# Minibinder design against a bacterial 4Fe-4S binding domain protein

Target sequence: MSKMKGAIVVNTDRCKGCELCIVACPKDVIALAQKKVNVHGYPYVESAVPESCIGCAACAMVCPDGCITVYRKKVEE

Starting binder sequence: PNPPYYKLSPKEIPEMSAEVLLELAKKGNPKVIEVVRVMMRRLKEMIKNLSPEERERILKRMEEIAEKVYEIVRNQ

Co-folded model of the target and the binder:
């Protein structure tokens, strides 16, 4: 069965912790970094369960600050 | 990310997001309308450098998806 796998990269310094990407992610990949703030004093998100990412890009589309880049690959066999 | 991953383009993103948005709406997630609104604004920014014809096509497709989401929410 062919399935898509993905990966995300978060620009944590631009992130303001609005959590919309967490709402949008269907595989629960993204979470707030526990007890951390970036250089601007904002909480930020990270890819907490990267192995679950399918590359759907919903998180990148919903991020109001453009913090997320999405990558995909085809799963072989 | 490690090879063989490739970066998604703005042209690919709307269709790849559509099923996620519809699923969120069907589940009754209370934030789905906010998600759609932010996605529409972000999409307009991401496609500014495309030709006017491509921009219109992509925006019209995303508006169609948004309308389907709104109807699902309205019927809940």

All structures and binding changes here are computed, not measured, and reflect how a structure prediction model rates each variant's interface.

## Step 1

Problem: Binder Leu8, in the N-terminal loop, forms a backbone hydrogen bond with target Val70 and rests against Val70 and Arg72. Met16, in helix 1, touches target Cys56 and Arg72. What do L8D and M16Y do together?

Solution: The variant scores below the starting design, which is kept. No reliable pose emerges, so contacts cannot explain the result or separate the two changes.

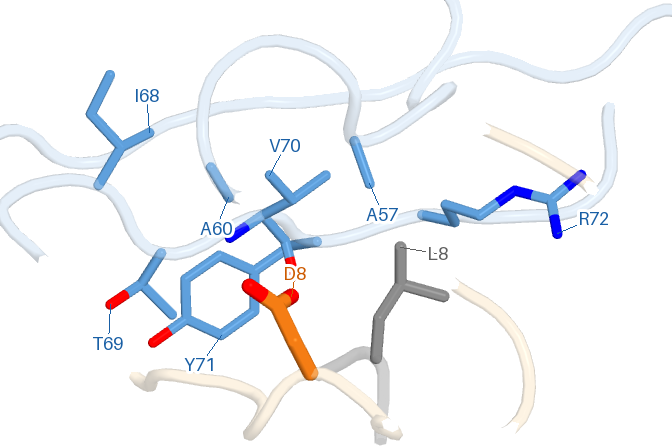
L8D overlaid on the earlier pose near target Val70 and Arg72, with the old side chain gray, the new one orange and target residues blue. The close-ups each come from a single predicted structure, whose polar contacts are dashed; only those that persist from model to model count as bonds in the text.

## Step 2

Problem: Binder Pro1 touches target Val9 and Tyr71, while Pro14 in helix 1 makes no consistent contact. How do P1Y and P14A fare?

Solution: They are predicted to stabilize the complex, and both are carried forward. Tyr1 has no settled partner, Ala14 grazes target Met61, and binder Tyr5 gains target Lys5. Alanine may suit the helix better than proline, but neither change is tested alone.

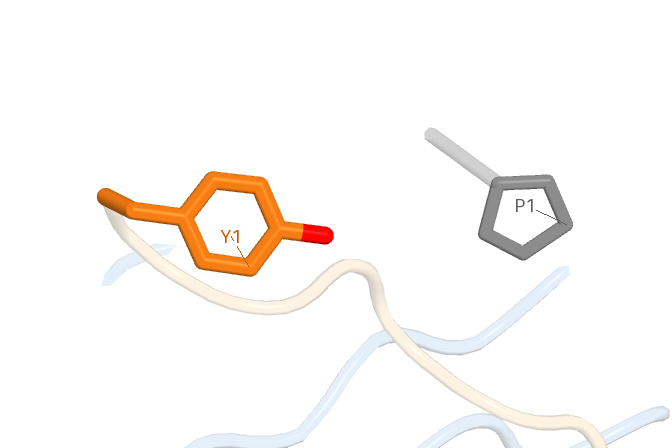
P1Y, with the old binder overlaid on the new pose and no target residue near enough to draw.

## Step 3

Problem: Binder Ser17, in helix 1, has no consistent target contact. What follows from S17A?

Solution: The change is expected to reduce affinity and is dropped. Ala17 meets target Met61, but binder Leu8 loses its backbone hydrogen bond to target Val70. The small nonpolar gain may not repay that loss.

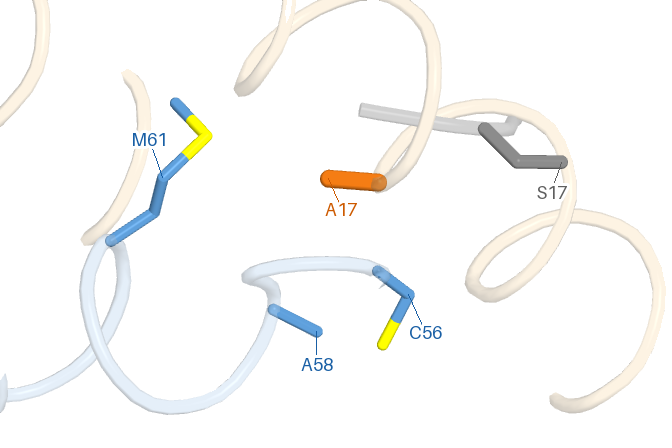
S17A beside target Cys56, Ala58 and Met61.

## Step 4

Problem: Binder Glu34, in helix 2, lies against target Leu20. What happens when E34R reverses its charge?

Solution: It scores below the best design so far. Arg34 still touches Leu20, but binder Val20 loses target Pro26 and binder Arg42 loses target Met61. The longer, positive side chain may disturb how the helices sit.

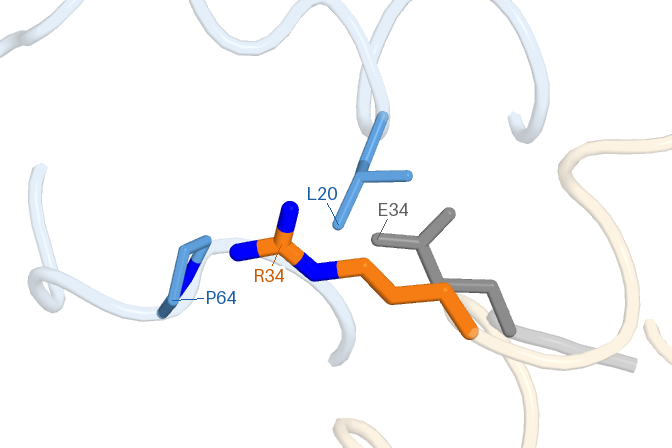
E34R with target Leu20 and Pro64.

## Step 5

Problem: Binder Asn29, in a loop, brushes target Val23, and Met39 in helix 2 sits against target Ala58, Met61 and Val62. What is the effect of N29W with M39F?

Solution: The pair is predicted to destabilize the complex. Trp29 finds no lasting partner, while Phe39 keeps methionine's neighbors. Binder Ile13 loses target Met61, and binder Val38 loses target Pro64. A rigid ring may fit this patch less well than flexible methionine, though tryptophan could also be responsible.

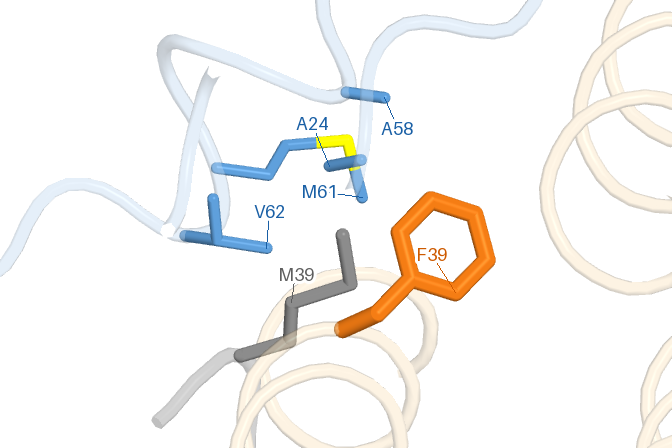
M39F among target Ala24, Ala58, Met61 and Val62.

## Step 6

Problem: Binder Tyr6, in the N-terminal loop, holds target Arg72 through packing and a backbone hydrogen bond. Binder Glu34 touches target Leu20. How does Y6V plus E34F compare?

Solution: This variant scores below the best design so far. Val6 keeps the hydrogen bond but loses the packing, and Phe34 stays on Leu20. Valine may be too short to lie along the arginine, although the two effects are not separated.

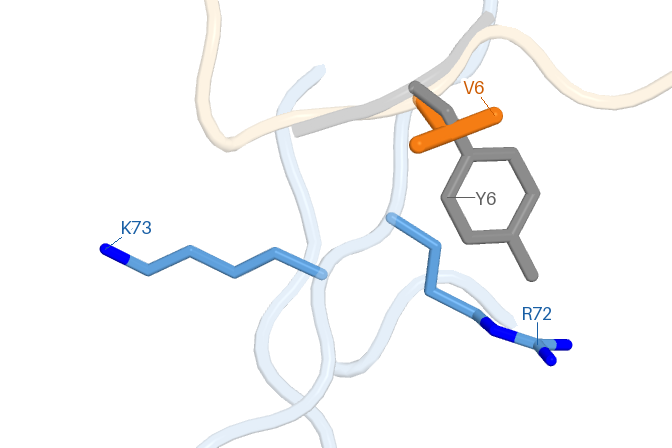
Y6V next to target Arg72 and Lys73.

## Step 7

Problem: Binder Asn2, in the N-terminal loop, only grazes target Lys73. What does N2P do?

Solution: It is expected to enhance affinity greatly and joins the best design so far. Pro2 has no regular contact itself, but neighboring Tyr1 now settles onto target Ala7, Val9 and Tyr71. Proline restricts the backbone, so it probably holds the terminus in a shape suited to these target strands.

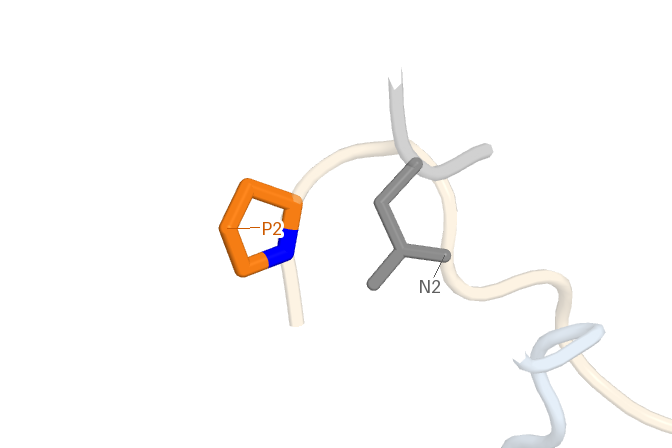
N2P, with the old binder placed on the new pose and no target residue within drawing range.

## Step 8

Problem: Binder Ile13, in helix 1, nestles against target Ala57, Ala60 and Met61. How does the site respond to I13Y?

Solution: The change is predicted to destabilize the complex strongly. Tyr13 keeps those partners and also reaches target Val70, hydrogen bonding to its backbone. The added contacts do not explain the drop. Crowding by the ring, or the cost of taking its hydroxyl out of water, may outweigh them.

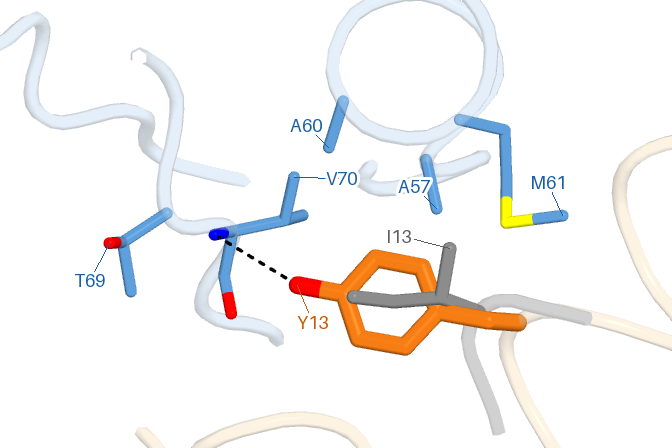
I13Y with target Ala57, Ala60, Met61 and Val70.

## Step 9

Problem: Binder Leu8 pairs with the backbone of target Val70 and touches Val70 and Arg72. Binder Met62, in helix 3, skims target Met61. What comes of L8D with M62V?

Solution: The result scores far below the best design so far. Asp8 forms a salt bridge with Arg72 but loses Val70 entirely, and binder Val62 makes no stable contact. Binder Tyr5, Tyr6 and Lys7 also shed contacts. A charge at position 8 plausibly loosens the loop, though M62V may contribute.

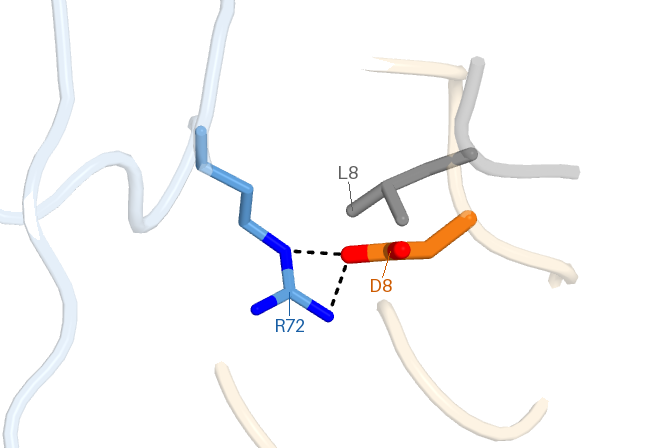
L8D near target Arg72, with the old binder overlaid on the new pose.

## Step 10

Problem: Binder Ile13 touches target Ala57, Ala60 and Met61. What happens with I13F, which brings a ring without a hydroxyl?

Solution: It is expected to reduce affinity sharply. Phe13 keeps Ala57 and Met61 but loses Ala60, and the backbone bond from binder Leu8 to target Val70 disappears. Since both aromatics fare badly, ring bulk is a likelier cause than the hydroxyl.

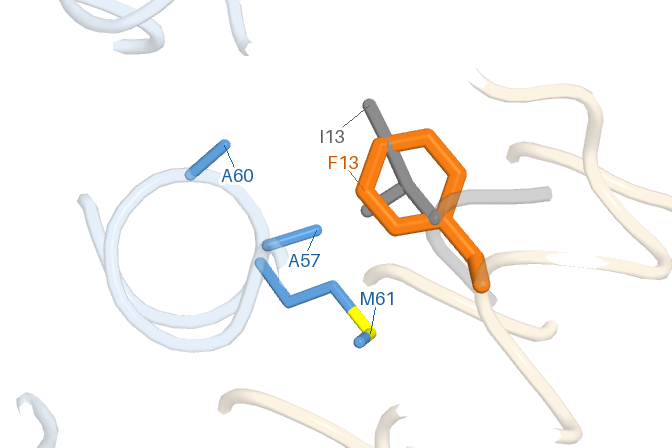
I13F against target Ala57, Ala60 and Met61.

## Step 11

Problem: Binder Lys31, in helix 2, leans on target Val23. Does K31M make a difference?

Solution: Predicted affinity is essentially unchanged, and lysine stays. Met31 also touches Val23, suggesting that this contact needs only a nonpolar stretch of side chain, which both residues offer.

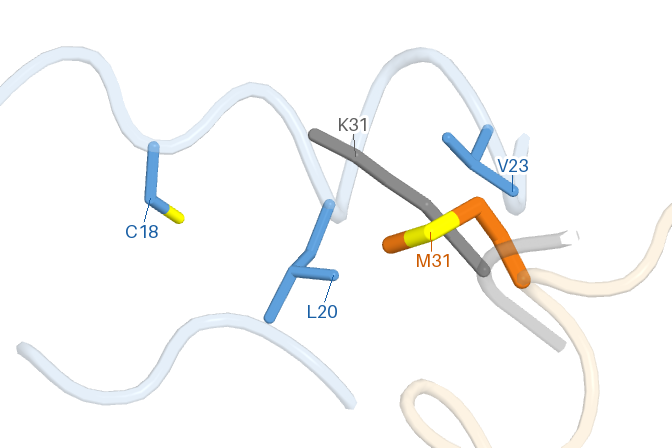
K31M near target Cys18, Leu20 and Val23.

## Step 12

Problem: Binder Glu34 places an acidic side chain against nonpolar target Leu20. What does E34V bring?

Solution: It scores about level with the best design so far and is not adopted. Val34 maintains the Leu20 contact, so the negative charge appears dispensable, even though arginine was unfavorable here.

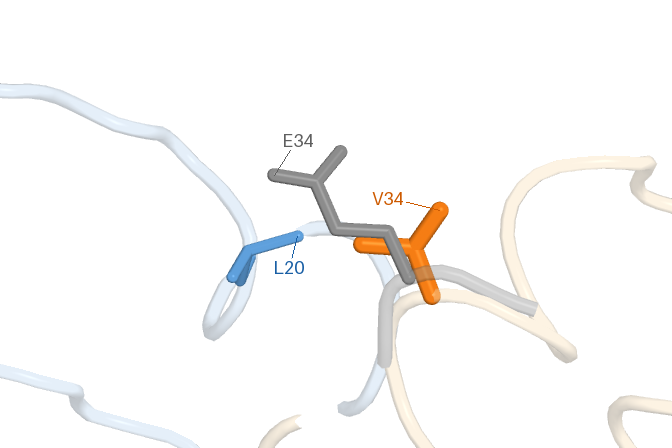
E34V beside target Leu20.

## Step 13

Problem: Binder Arg42, in helix 2, lies on target Met61 and hydrogen bonds to the backbone of target Cys63. How does R42H fare?

Solution: The change is predicted to destabilize the complex. His42 bonds to the backbones of target Met61 and Cys63 and touches Cys63 and Pro64, but no longer packs against Met61. Arginine's long, flexible chain may better combine covering the methionine with reaching backbone carbonyls.

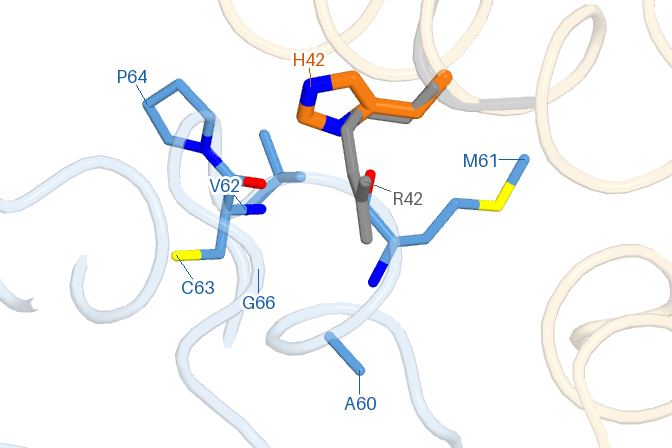
R42H with target Met61, Cys63 and Pro64.

## Step 14

Problem: Binder Tyr5, in the N-terminal loop, spans target Gly6, Ala7, Tyr71, Arg72 and Lys73. Binder Met62 lightly touches target Met61. What do Y5Q and M62L do?

Solution: Together they are expected to reduce affinity substantially. Gln5 only brushes Tyr71 and Arg72, and Leu62 has no consistent partner. The binder shifts, and its Tyr1 leaves the target strands. Losing a broad aromatic anchor is the likely cause, although Y5Q is not isolated.

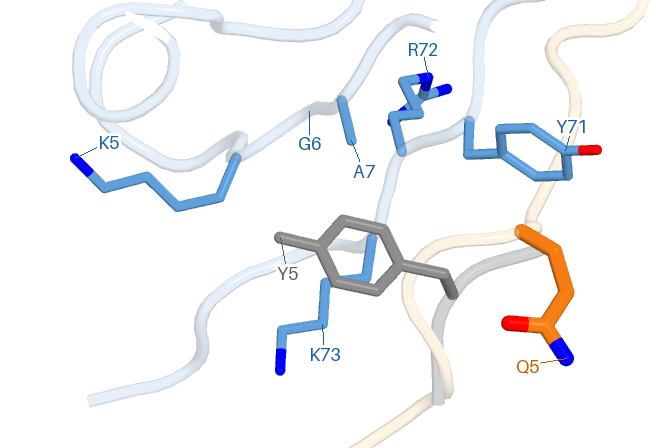
Y5Q among target Gly6, Ala7, Tyr71, Arg72 and Lys73.

## Step 15

Problem: Binder Tyr1 rests on target Ala7, Val9 and Tyr71, and Leu24 in helix 1 meets target Val23. What results from Y1M and L24M?

Solution: The pair scores far below the best design so far. Met1 retains Ala7 and Tyr71 but not Val9, and Met24 retains Val23. Binder Val38 and Arg42 lose packing with target Pro64 and Met61, respectively. These modest differences do not clearly explain so large a drop.

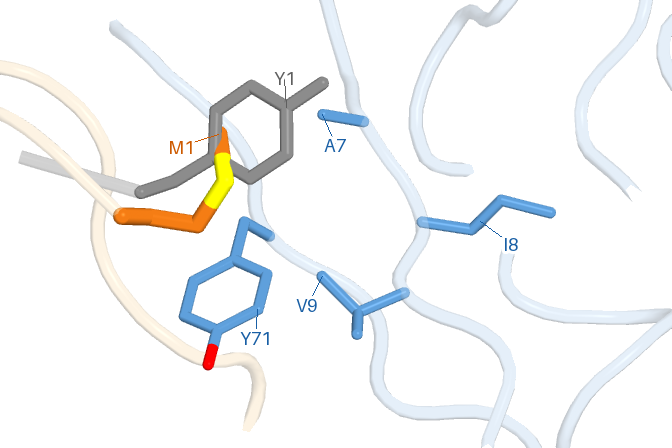
Y1M by target Ala7, Val9 and Tyr71.

## Step 16

Problem: Binder Tyr1 touches target Ala7, Val9 and Tyr71, while binder Met16 now only grazes target Cys56. How do Y1P and M16L compare?

Solution: They score above the best design so far, and both are kept. Pro1 holds Ala7 and Tyr71, and Leu16 rests against target Arg72. Binder Ser17 gains a backbone hydrogen bond to target Cys56, while binder Val20 and Leu24 gain target Cys56 and Ala24, respectively. Leucine may seat helix 1 better, or proline may stiffen the terminus; the credit cannot be divided.

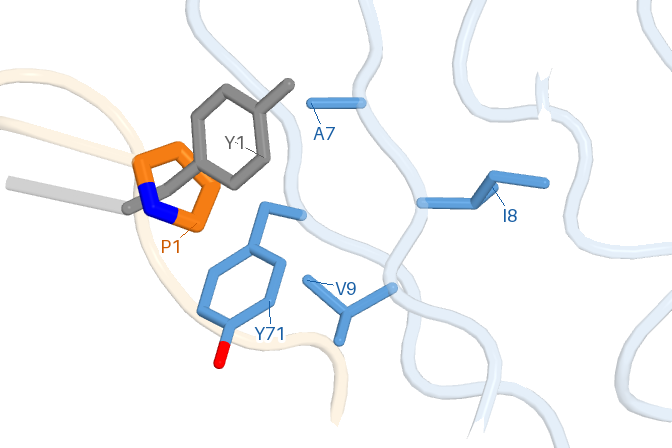
Y1P alongside target Ala7, Val9 and Tyr71.

## Step 17

Problem: In the binder's N-terminal loop, Pro4 touches target Lys73, and Leu8 contacts target Val70 and Arg72, with a backbone bond to Val70. What follows from P4A and L8Q?

Solution: They are predicted to destabilize the complex severely. Ala4 just reaches Arg72, Gln8 has no lasting contact, and binder Lys7 loses target Thr69 and Tyr71. The loop seems to loosen, whether from lost rigidity, lost nonpolar packing or both.

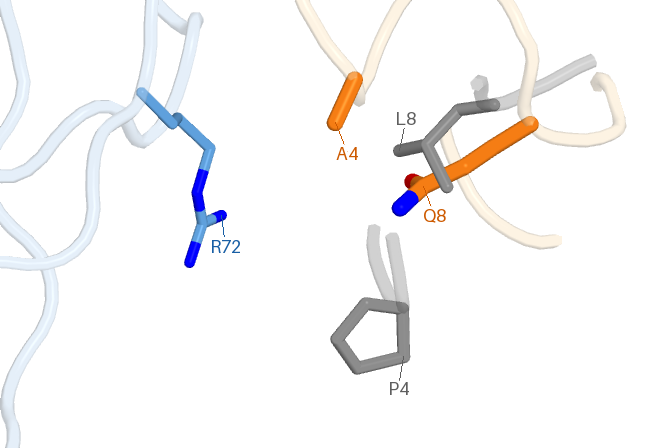
L8Q and P4A with target Arg72, the old binder overlaid on the new pose.

## Step 18

Problem: Binder Tyr5 covers target Gly6, Ala7 and Tyr71 through Lys73, and Leu43 in helix 2 touches target Met61. What is the effect of Y5E with L43V?

Solution: The variant scores far below the best design so far. The pose moves, Glu5 only skims target Thr69 and Val70, and Val43 makes no regular contact. Binder Pro1 and Pro4 lose their partners too. The resemblance to step 14 points to the missing tyrosine, though shortening Leu43 may add to the cost.

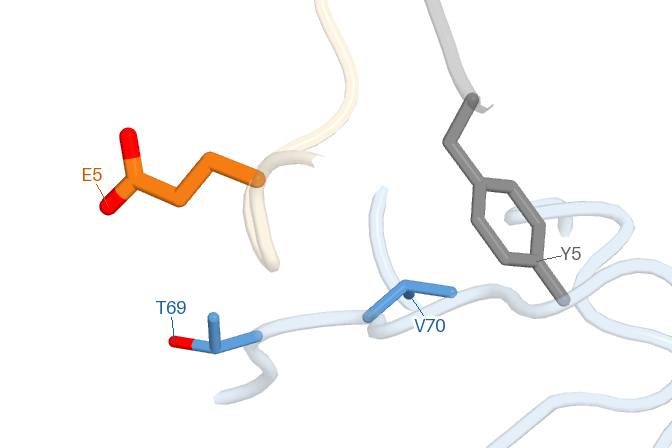
Y5E near target Thr69 and Val70, with the old binder placed on the new pose.

## Step 19

Problem: In helix 1, binder Leu16 touches target Arg72, and binder Leu24 touches target Ala24 and Pro26. What do L16F and L24Q do?

Solution: Predicted stability is about the same, so both leucines stay. Phe16 contacts target Cys56 and Arg72. Gln24 keeps leucine's partners and adds hydrogen bonds to the backbones of target Val23 and Cys25. Those bonds may merely replace ones made with water.

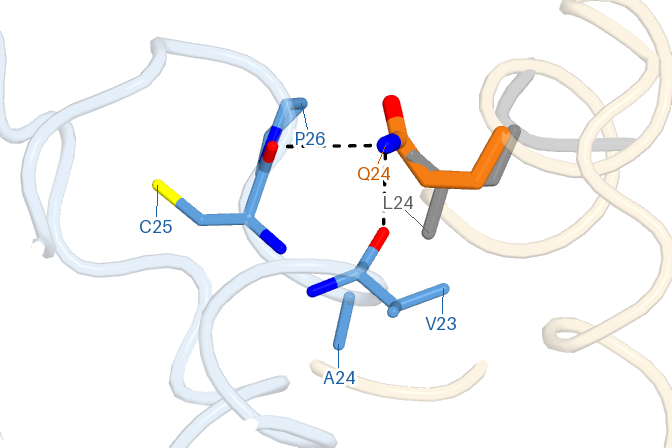
L24Q with target Val23, Ala24, Cys25 and Pro26.

## The best design and what the target wants

The best design overall comes from step 16 and scores far above the start, with a confidently predicted interface. It carries N2P, P14A and M16L, with position 1 back to proline.

Final sequence: PPPPYYKLSPKEIAELSAEVLLELAKKGNPKVIEVVRVMMRRLKEMIKNLSPEERERILKRMEEIAEKVYEIVRNQ

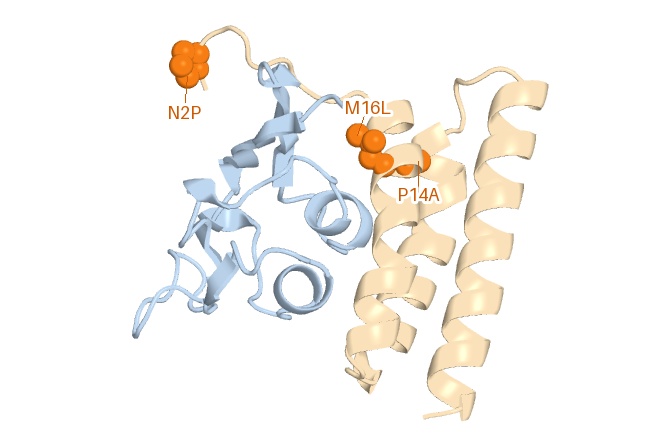
The final complex, with the target pale blue, the binder pale orange and side chains that differ from the start as orange spheres.

The predictions favor a proline-stiffened N-terminal loop lying along the target's strands. Binder Pro2 appears to set its shape, aromatic Tyr5 covers the surface around target Ala7 and Tyr71, and binder Tyr6 and Leu8 pair with the backbones of target Arg72 and Val70. Every variant with a polar or acidic replacement at position 5 or 8 fares worse, though each carries a second change.

On the helices, the predictions favor aliphatic side chains around target Met61: binder Ile13, where aromatic rings are costly, and probably Met39 and Leu43. Arginine is preferred to histidine at binder position 42, and serine to alanine at 17. Binder Ala14 and Leu16 belong to favorable pairs, without individual proof. Positions 31 and 34 tolerate methionine and valine, respectively, but arginine at 34 is best avoided. An added hydrogen bond or salt bridge does not by itself assure a predicted gain, so preserving the loop's backbone pairing and the helices' nonpolar fit comes first.